The target was a deazaflavin-dependent nitroreductase family protein from Mycobacteriaceae.

Target sequence: MAYLKPGWFTRAVFNKIAIATGVSNTEKLTVTRRRSKQRQEVPVITVDVAGAKYLVSTRGESEWVKNVRADPNVTIGPTAYVAREIPEQDRQPILAAYRHKAGRAVDGYFKQLPREADHPVFVVTPKG

Starting minibinder sequence: SKMEFYRAAIAALINLLEGALKEPGYPKEDVRYFKELGEKMLREGFTEEEFRKFMKDASLLFAN

The two are predicted to dock like this:
């Protein structure tokens, strides 16, 4: 299973700069870690397609993906959602919309991970 | 000043992006593109709007 692990130091330093400047183009996804049951918070890009909201993994089968599969109750920003994984054969329109929204910043990841199987997708539905 | 702060942030991002060129897990062509864009901004100047766009676009390289 493919995964493009980011460098810890690089990500931590970028996050500090983004906080200090007050600009970011990502939303905060909060999930439950499958083993410890503690919160995991990660920056993500969501996409809206045909009135539904989706999470897309840029980097493959990451820890947050495994955690959502174990517990589909997630929070994006202030709002609670339930996630449902989209089968590989249904991902293409969502991945296309995601790449259109995120542009150049993610195109290189899709060159490194060209298979749709390496980009898990979840539809998220508001709770309550 | 605010512009001095923005220039320092761009310089720090350039160093960060240079380090990312050496790491697996980052798309090297796009890392280089953003590094060169930051360098151009420091050489030629930039507006606050251009700074905000640069930061927003670069943040997507570090999304999960």
């Amino acid at each position: 299973m493919a995964y493009l692990k980011p460098g810890w130091f690089t990500r931590a330093v970028f996050n500090k700069i983004a906080i200090a400047t007050g600009v970011s183009n990502t939303e905060k996804l909060t999930v439950t870690r499958r083993r410890s049951k503690q919160r995991q918070e990660v920056p993500v890009i969501t996409v809206d397609v045909a009135g539904a909201k989706y999470l897309v993994s840029t980097r493959g089968e990451s820890e947050w993906v495994k955690n959502v599969r174990a517990d589909p109750n997630v929070t994006i920003g202030p709002t609670a959602y339930v996630a449902r994984e989209i089968p590989e054969q249904d991902r293409q329109p969502i991945l296309a919309a995601y790449r259109h929204k995120a542009g150049r910043a993610v195109d290189g990841y899709f060159k490194q991970l060209p298979r749709e199987a390496d980009h898990p997708v979840f539809v998220v539905t508001p709770k309550g | 000043s605010k512009m001095e702060f923005y220039r320092a942030a761009i310089a720090a991002l350039i160093n960060l992006l240079e380090g990312a060129l050496k790491e697996p897990g980052y798309p090297k062509e796009d890392v280089r593109y953003f590094k060169e864009l930051g360098e151009k901004m420091l050489r030629e100047g930039f507006t606050e709007e251009e700074f905000r766009k640069f930061m927003k676009d670069a943040s997507l390289l570090f999304a999960n």

All structures and binding outcomes described here were computational predictions rather than measurements.

## Variant 1: L61Y

Binder L61, in helix 3, lay against target A105 and hydrogen-bonded through its backbone to target Y109. L61Y was predicted to impair binding. No reliable pose emerged, so contacts could not explain the result.

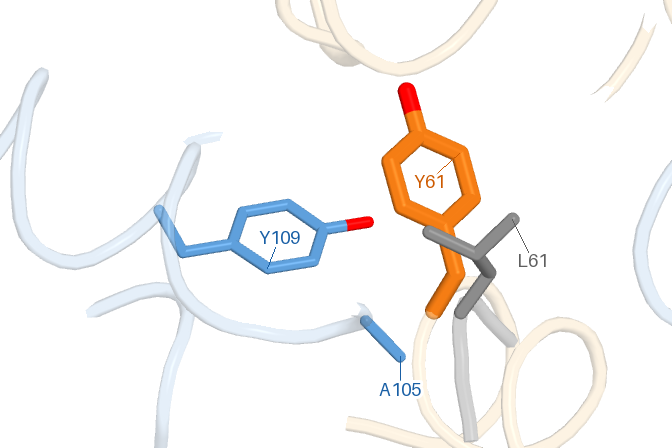
L61Y near target A105 and Y109, with the old side chain in gray, the new one in orange and target residues in blue. Each close-up shows one of several predicted models, with close polar atoms joined by dashes; the text counts only contacts that most of the models share.

## Variant 2: G25Q

G25Q replaced a binder loop glycine whose backbone hydrogen-bonded to target R59. The variant underperformed the starting design in silico and could not be placed with confidence. The loop may have needed glycine's small size or conformational freedom.

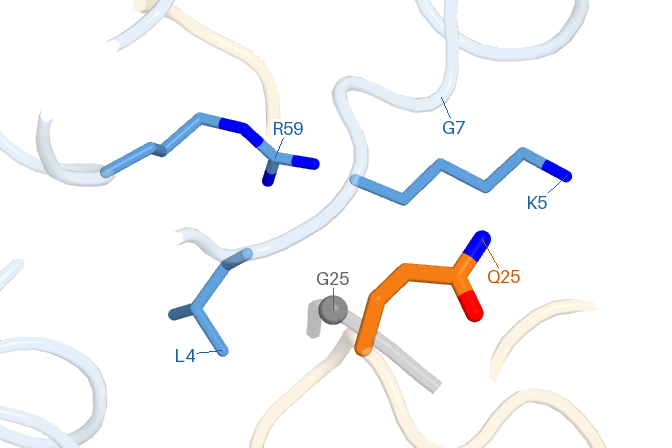
G25Q with target L4, K5, G7 and R59.

## Variant 3: E23S

E23S shortened a binder loop residue that hydrogen-bonded to target T10. Predicted binding was essentially unchanged, and the mutation was not kept. Serine found no stable partner, and the bond from binder G25 to target R59 also disappeared, suggesting that neither bond was essential.

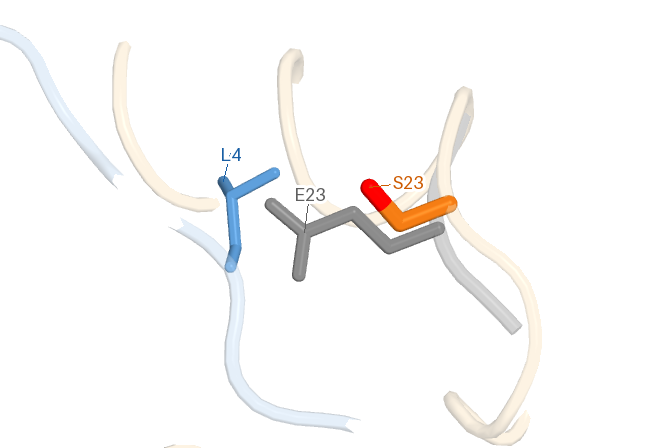
E23S near target L4, with the old binder overlaid on the new pose.

## Variant 4: A20N, Y26S and F51L

Binder A20 in helix 1 grazed target T10, loop residue Y26 brushed a patch including target P6, R59 and Y109, and F51 in helix 3 rested on target T21. Together, A20N, Y26S and F51L underperformed in silico. The pose was uncertain, and no single mutation could be blamed.

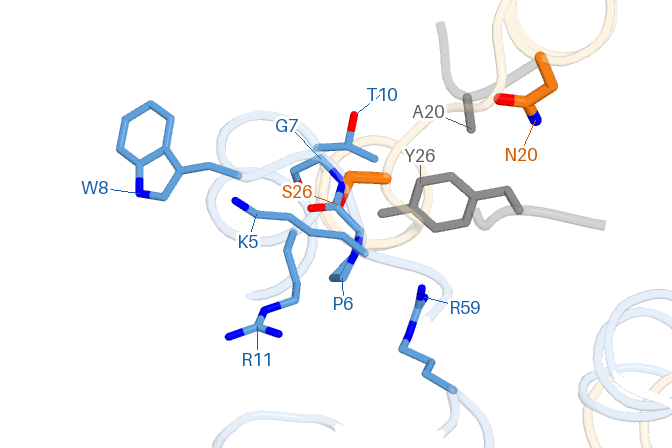
Y26S and A20N overlaid on the earlier design's pose, near target P6, T10, R11 and R59.

## Variant 5: L61E

L61E introduced an acid where the binder's leucine met target A105. This mutation was predicted to impair binding. Without a dependable pose the cause remained unclear, although a charge would plausibly be costly against a nonpolar surface.

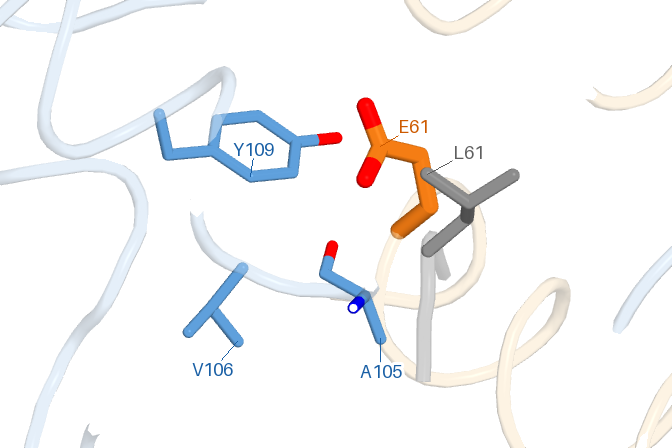
L61E with target A105, V106 and Y109.

## Variant 6: S59H

Binder S59, in helix 3, contacted target F14 and hydrogen-bonded to the backbone of target N25. S59H performed comparably to the starting design in silico and was not retained. Histidine touched target F14 and T26 and hydrogen-bonded to N15, perhaps an even trade of interactions.

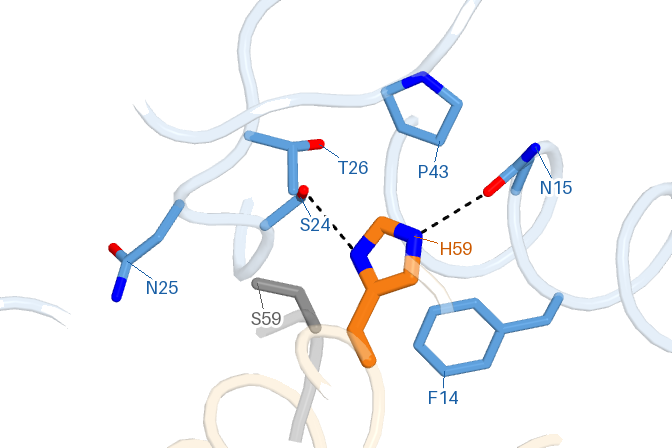
S59H with target F14, N15, N25 and T26.

## Variant 7: L13F, K56H and L61Y

L13F, K56H and L61Y altered binder residues that touched target F14, the V23 and N25 pair, and A105, respectively. The combination was predicted to impair binding and gave no trustworthy pose. Because L61Y had underperformed alone, the result said little about the other two mutations.

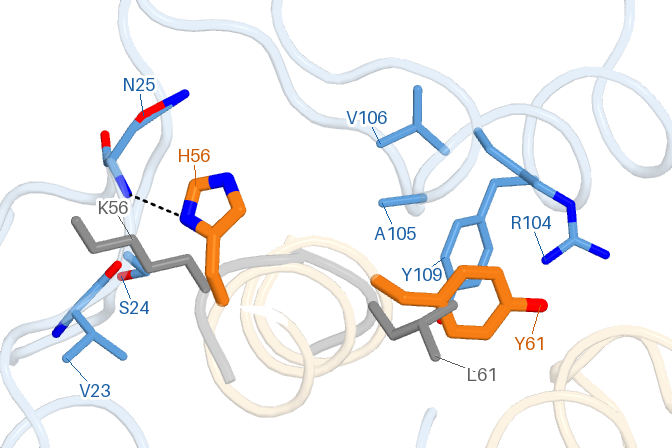
L61Y and K56H with target V23, N25, A105 and Y109.

## Variant 8: L60Y

Binder L60, in helix 3, sat among target N25, I45, A102 and A105. L60Y outperformed the starting design in silico and became the current lead. Tyrosine packed against target I45 and A102, while binder S59 lost its bond to the target N25 backbone. The ring may have fitted this nonpolar patch better, although no new contact explained the gain.

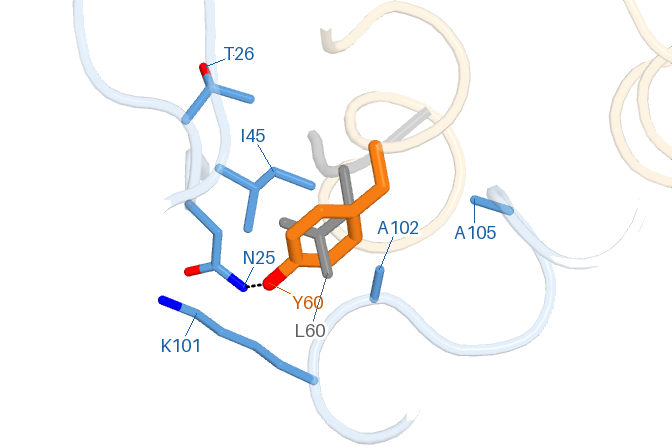
L60Y with target N25, I45, A102 and A105.

## Variant 9: L61F

In the current lead, binder L61 engaged the target only through a backbone hydrogen bond to Y109. L61F was predicted to improve binding substantially and was carried forward with L60Y.

Phenylalanine kept that bond and packed against target A105 and Y109, while binder P27 gained contact with target Q112. A nonpolar ring probably suited this alanine and aromatic surface. The contrast with L61Y might reflect the cost of burying a hydroxyl, but tyrosine had been tested only without L60Y.

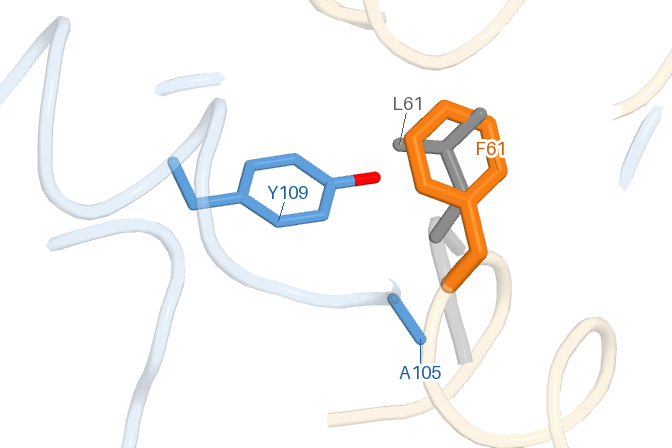
L61F with target A105 and Y109.

## Variant 10: G25L

G25L added a hydrophobic side chain where the binder's loop backbone bonded to target R59. It underperformed the current lead in silico. Leucine reached target P6, but the bond was lost. Since E23S had shed that bond harmlessly, the leucine and glutamine results more likely reflected crowding or backbone strain.

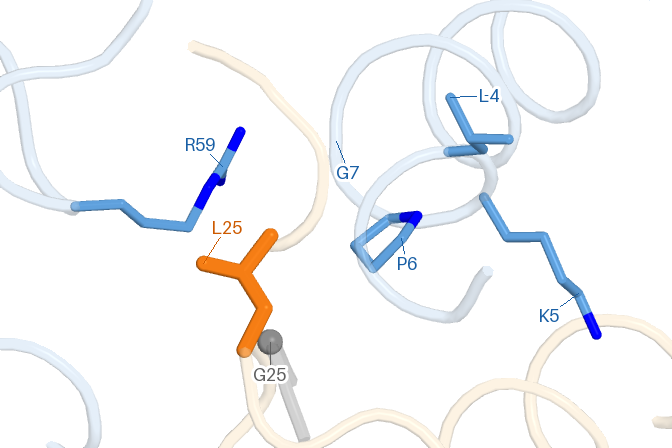
G25L with target P6, G7 and R59.

## Variant 11: F62L

Binder F62, in helix 3, lay across target T10 and F14. F62L was predicted to impair binding severely. Leucine retained only the F14 contact, suggesting that the broader ring was needed to cover this surface and pair with the target's aromatic side chain.

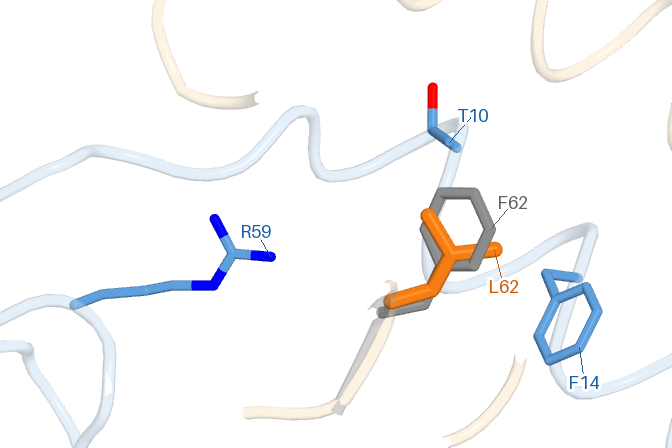
F62L with target T10, F14 and R59.

## Variant 12: N64V

The binder's C-terminal N64 formed a backbone-to-backbone hydrogen bond with target P43, and its side chain bonded to the backbone of target V56. N64V underperformed by a wide margin in silico. Valine kept the P43 bond and touched target R11, V42 and W64, but this packing apparently could not replace the polar link to V56.

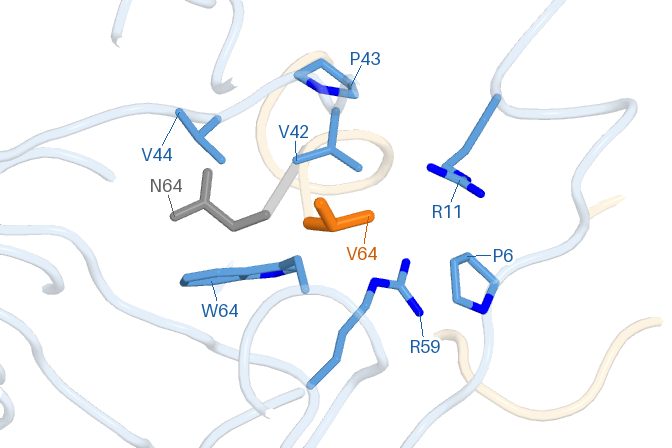
N64V with target R11, V42, P43 and W64.

## Variant 13: L13F, Y33Q and N64Q

Binder L13 in helix 1 touched target F14, Y33 in helix 2 leaned on target R104, and N64 bonded to target P43 and V56. Combining L13F, Y33Q and N64Q was predicted to impair binding greatly.

Binder F13 still met target F14, whereas Q33 only skimmed target R104. Binder Q64 touched target V42 and made backbone bonds with P43 and T58, but lacked the V56 bond. The longer amide may have been misaligned, though its effect was not isolated.

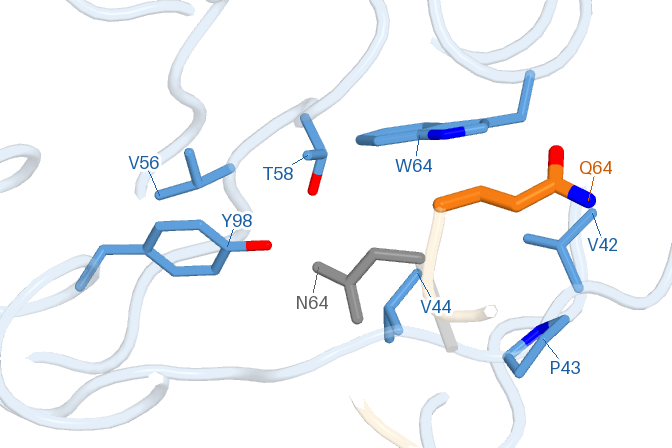
N64Q with target V42, P43, V56 and T58.

## Variant 14: N64D

N64D exchanged the binder amide that bonded to target V56 for a similarly sized carboxylate. The variant markedly underperformed in silico. Aspartate formed a salt bridge with target R11 but lost the V56 bond, consistent with a need for the hydrogen-bond donor that asparagine supplied.

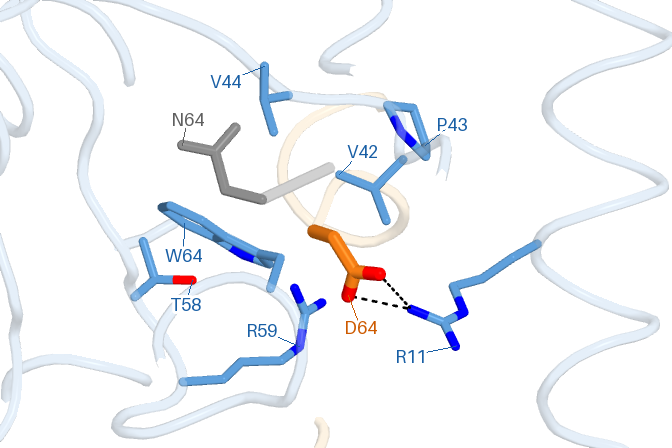
N64D with target R11, P43 and W64.

## Variant 15: A63V

A63V enlarged a residue in the binder's tail that touched target I45. It was predicted to impair binding. Valine contacted target P43, V44 and I45, but binder Y26 lost its hold on target P6, G7 and T10. The added bulk may have disturbed the fit elsewhere.

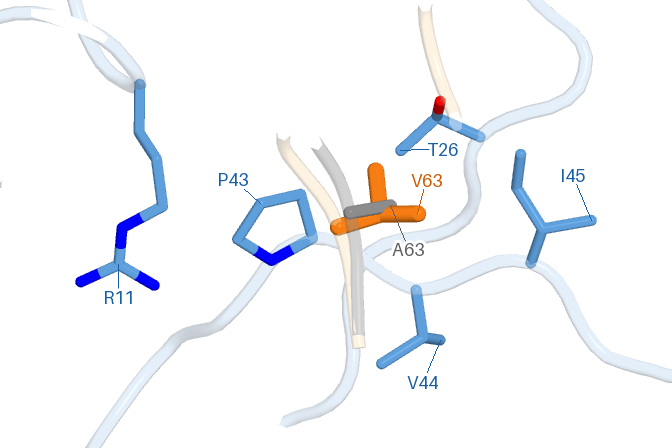
A63V with target P43, V44 and I45.

## Variant 16: N64T

N64T placed a branched, polar residue at the binder position bonded to target P43 and V56. In silico, it underperformed the current lead heavily. Threonine bonded to the target P43 backbone and touched W64 but missed V56, and binder Y26 again lost contacts. Polarity alone seemed insufficient without asparagine's geometry.

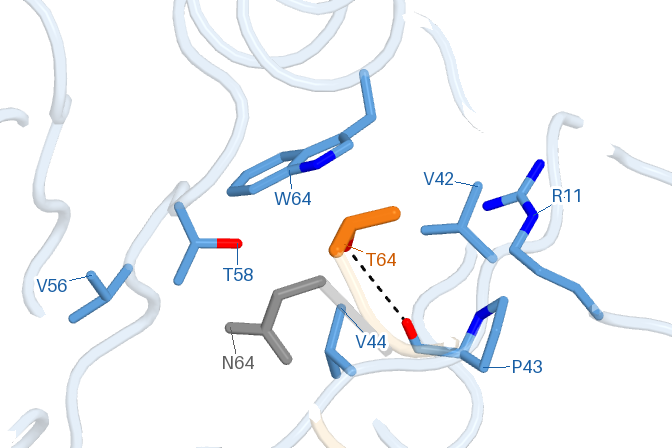
N64T with target P43, V56 and W64.

## Variant 17: D57W, S59L and Y60A

In binder helix 3, D57 grazed target A105, S59 touched target F14 and bonded to N25, and Y60 rested on target I45 and A102. Together, D57W, S59L and Y60A were predicted to improve binding. The variant became the current lead, retaining F61.

Binder W57 packed against target A105 and L59 against target F14 and I17, while A60 made only light contact. The pose shifted, bringing binder A12 onto target V13 and Y26 onto target Y109, and parting binder L13 from target F14. Added hydrophobic packing and a smaller residue 60 may have allowed this reseating, but the individual contributions were not separated.

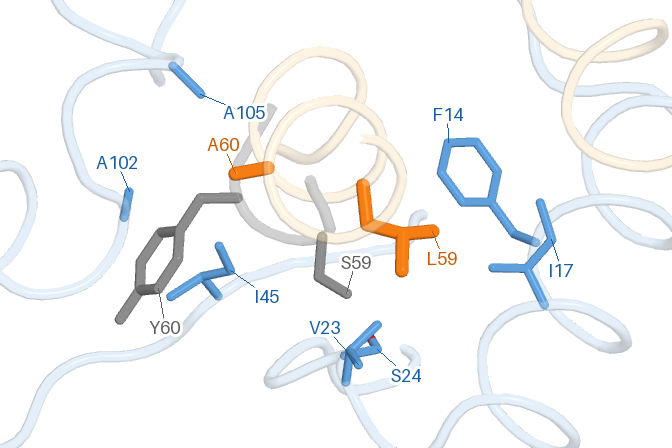
Y60A and S59L with target F14, I17, I45 and A102.

## Variant 18: L16F

Binder L16, in helix 1, now made only marginal contact with target T10. L16F underperformed in silico. Phenylalanine reached target L4, W8, F9 and V13, but binder F62 came away from target F14, and P27 from target Q112. The new packing may have displaced more valuable contacts.

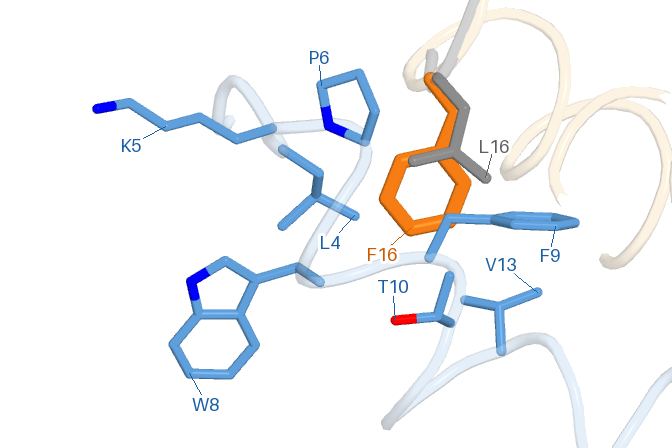
L16F with target L4, W8, F9 and V13.

## Variant 19: F5Y, L13W and D30Y

Binder F5 in helix 1 lay against target K16 and A20, L13 touched target I17, and D30 in helix 2 brushed target G108. The combination of F5Y, L13W and D30Y was predicted to impair binding.

Binder Y5 added a bond to the target K16 backbone, W13 met target F14, and Y30 touched target D107 and G108. However, binder L59 lost target I17 and F62 lost target F14. Weaker helix 3 packing was a plausible cause, attributable to no single mutation.

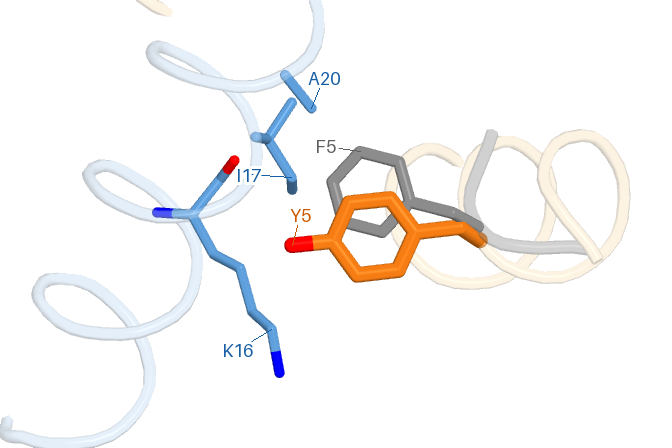
F5Y with target K16, I17 and A20.

## Final design and target preferences

Variant 17 ranked best overall and far outperformed the starting design in silico, differing from it by D57W, S59L, L60A and L61F.

Final sequence: SKMEFYRAAIAALINLLEGALKEPGYPKEDVRYFKELGEKMLREGFTEEEFRKFMKWALAFFAN

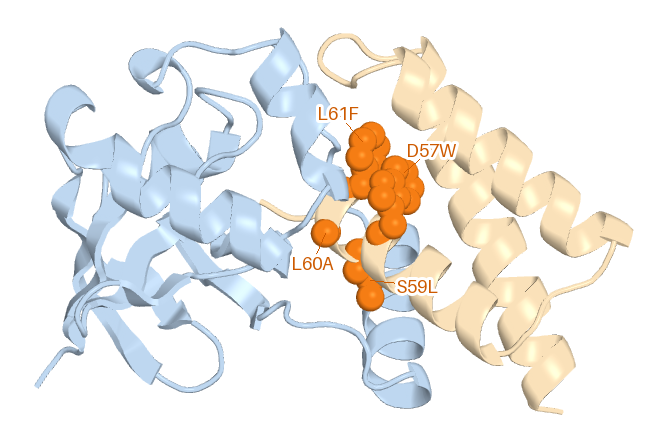
The final complex, with the target in pale blue, the binder in pale orange and side chains that differ from the start as orange spheres.

The predictions favored a hydrophobic helix 3 followed by a precisely hydrogen-bonded tail. The clearest binder preferences were phenylalanine at 61 against target A105 and Y109, phenylalanine at 62 against target F14, and asparagine at 64, bonded to the target backbone at P43, I45 and V56. Binder W57, L59 and A60 were favored as a set, although tyrosine had outperformed leucine at 60 in the earlier pose. Small residues were preferred at binder G25 and A63, while the rings of Y26 and P27 supported the interface around target Y109.

The predictions disfavored replacing binder N64, shrinking F62 to leucine, enlarging G25 or A63, and, in the starting background, placing glutamate or tyrosine at 61. Variants with larger aromatics in helix 1 also fared poorly, and added contacts did not compensate when binder F62 lost its place against target F14.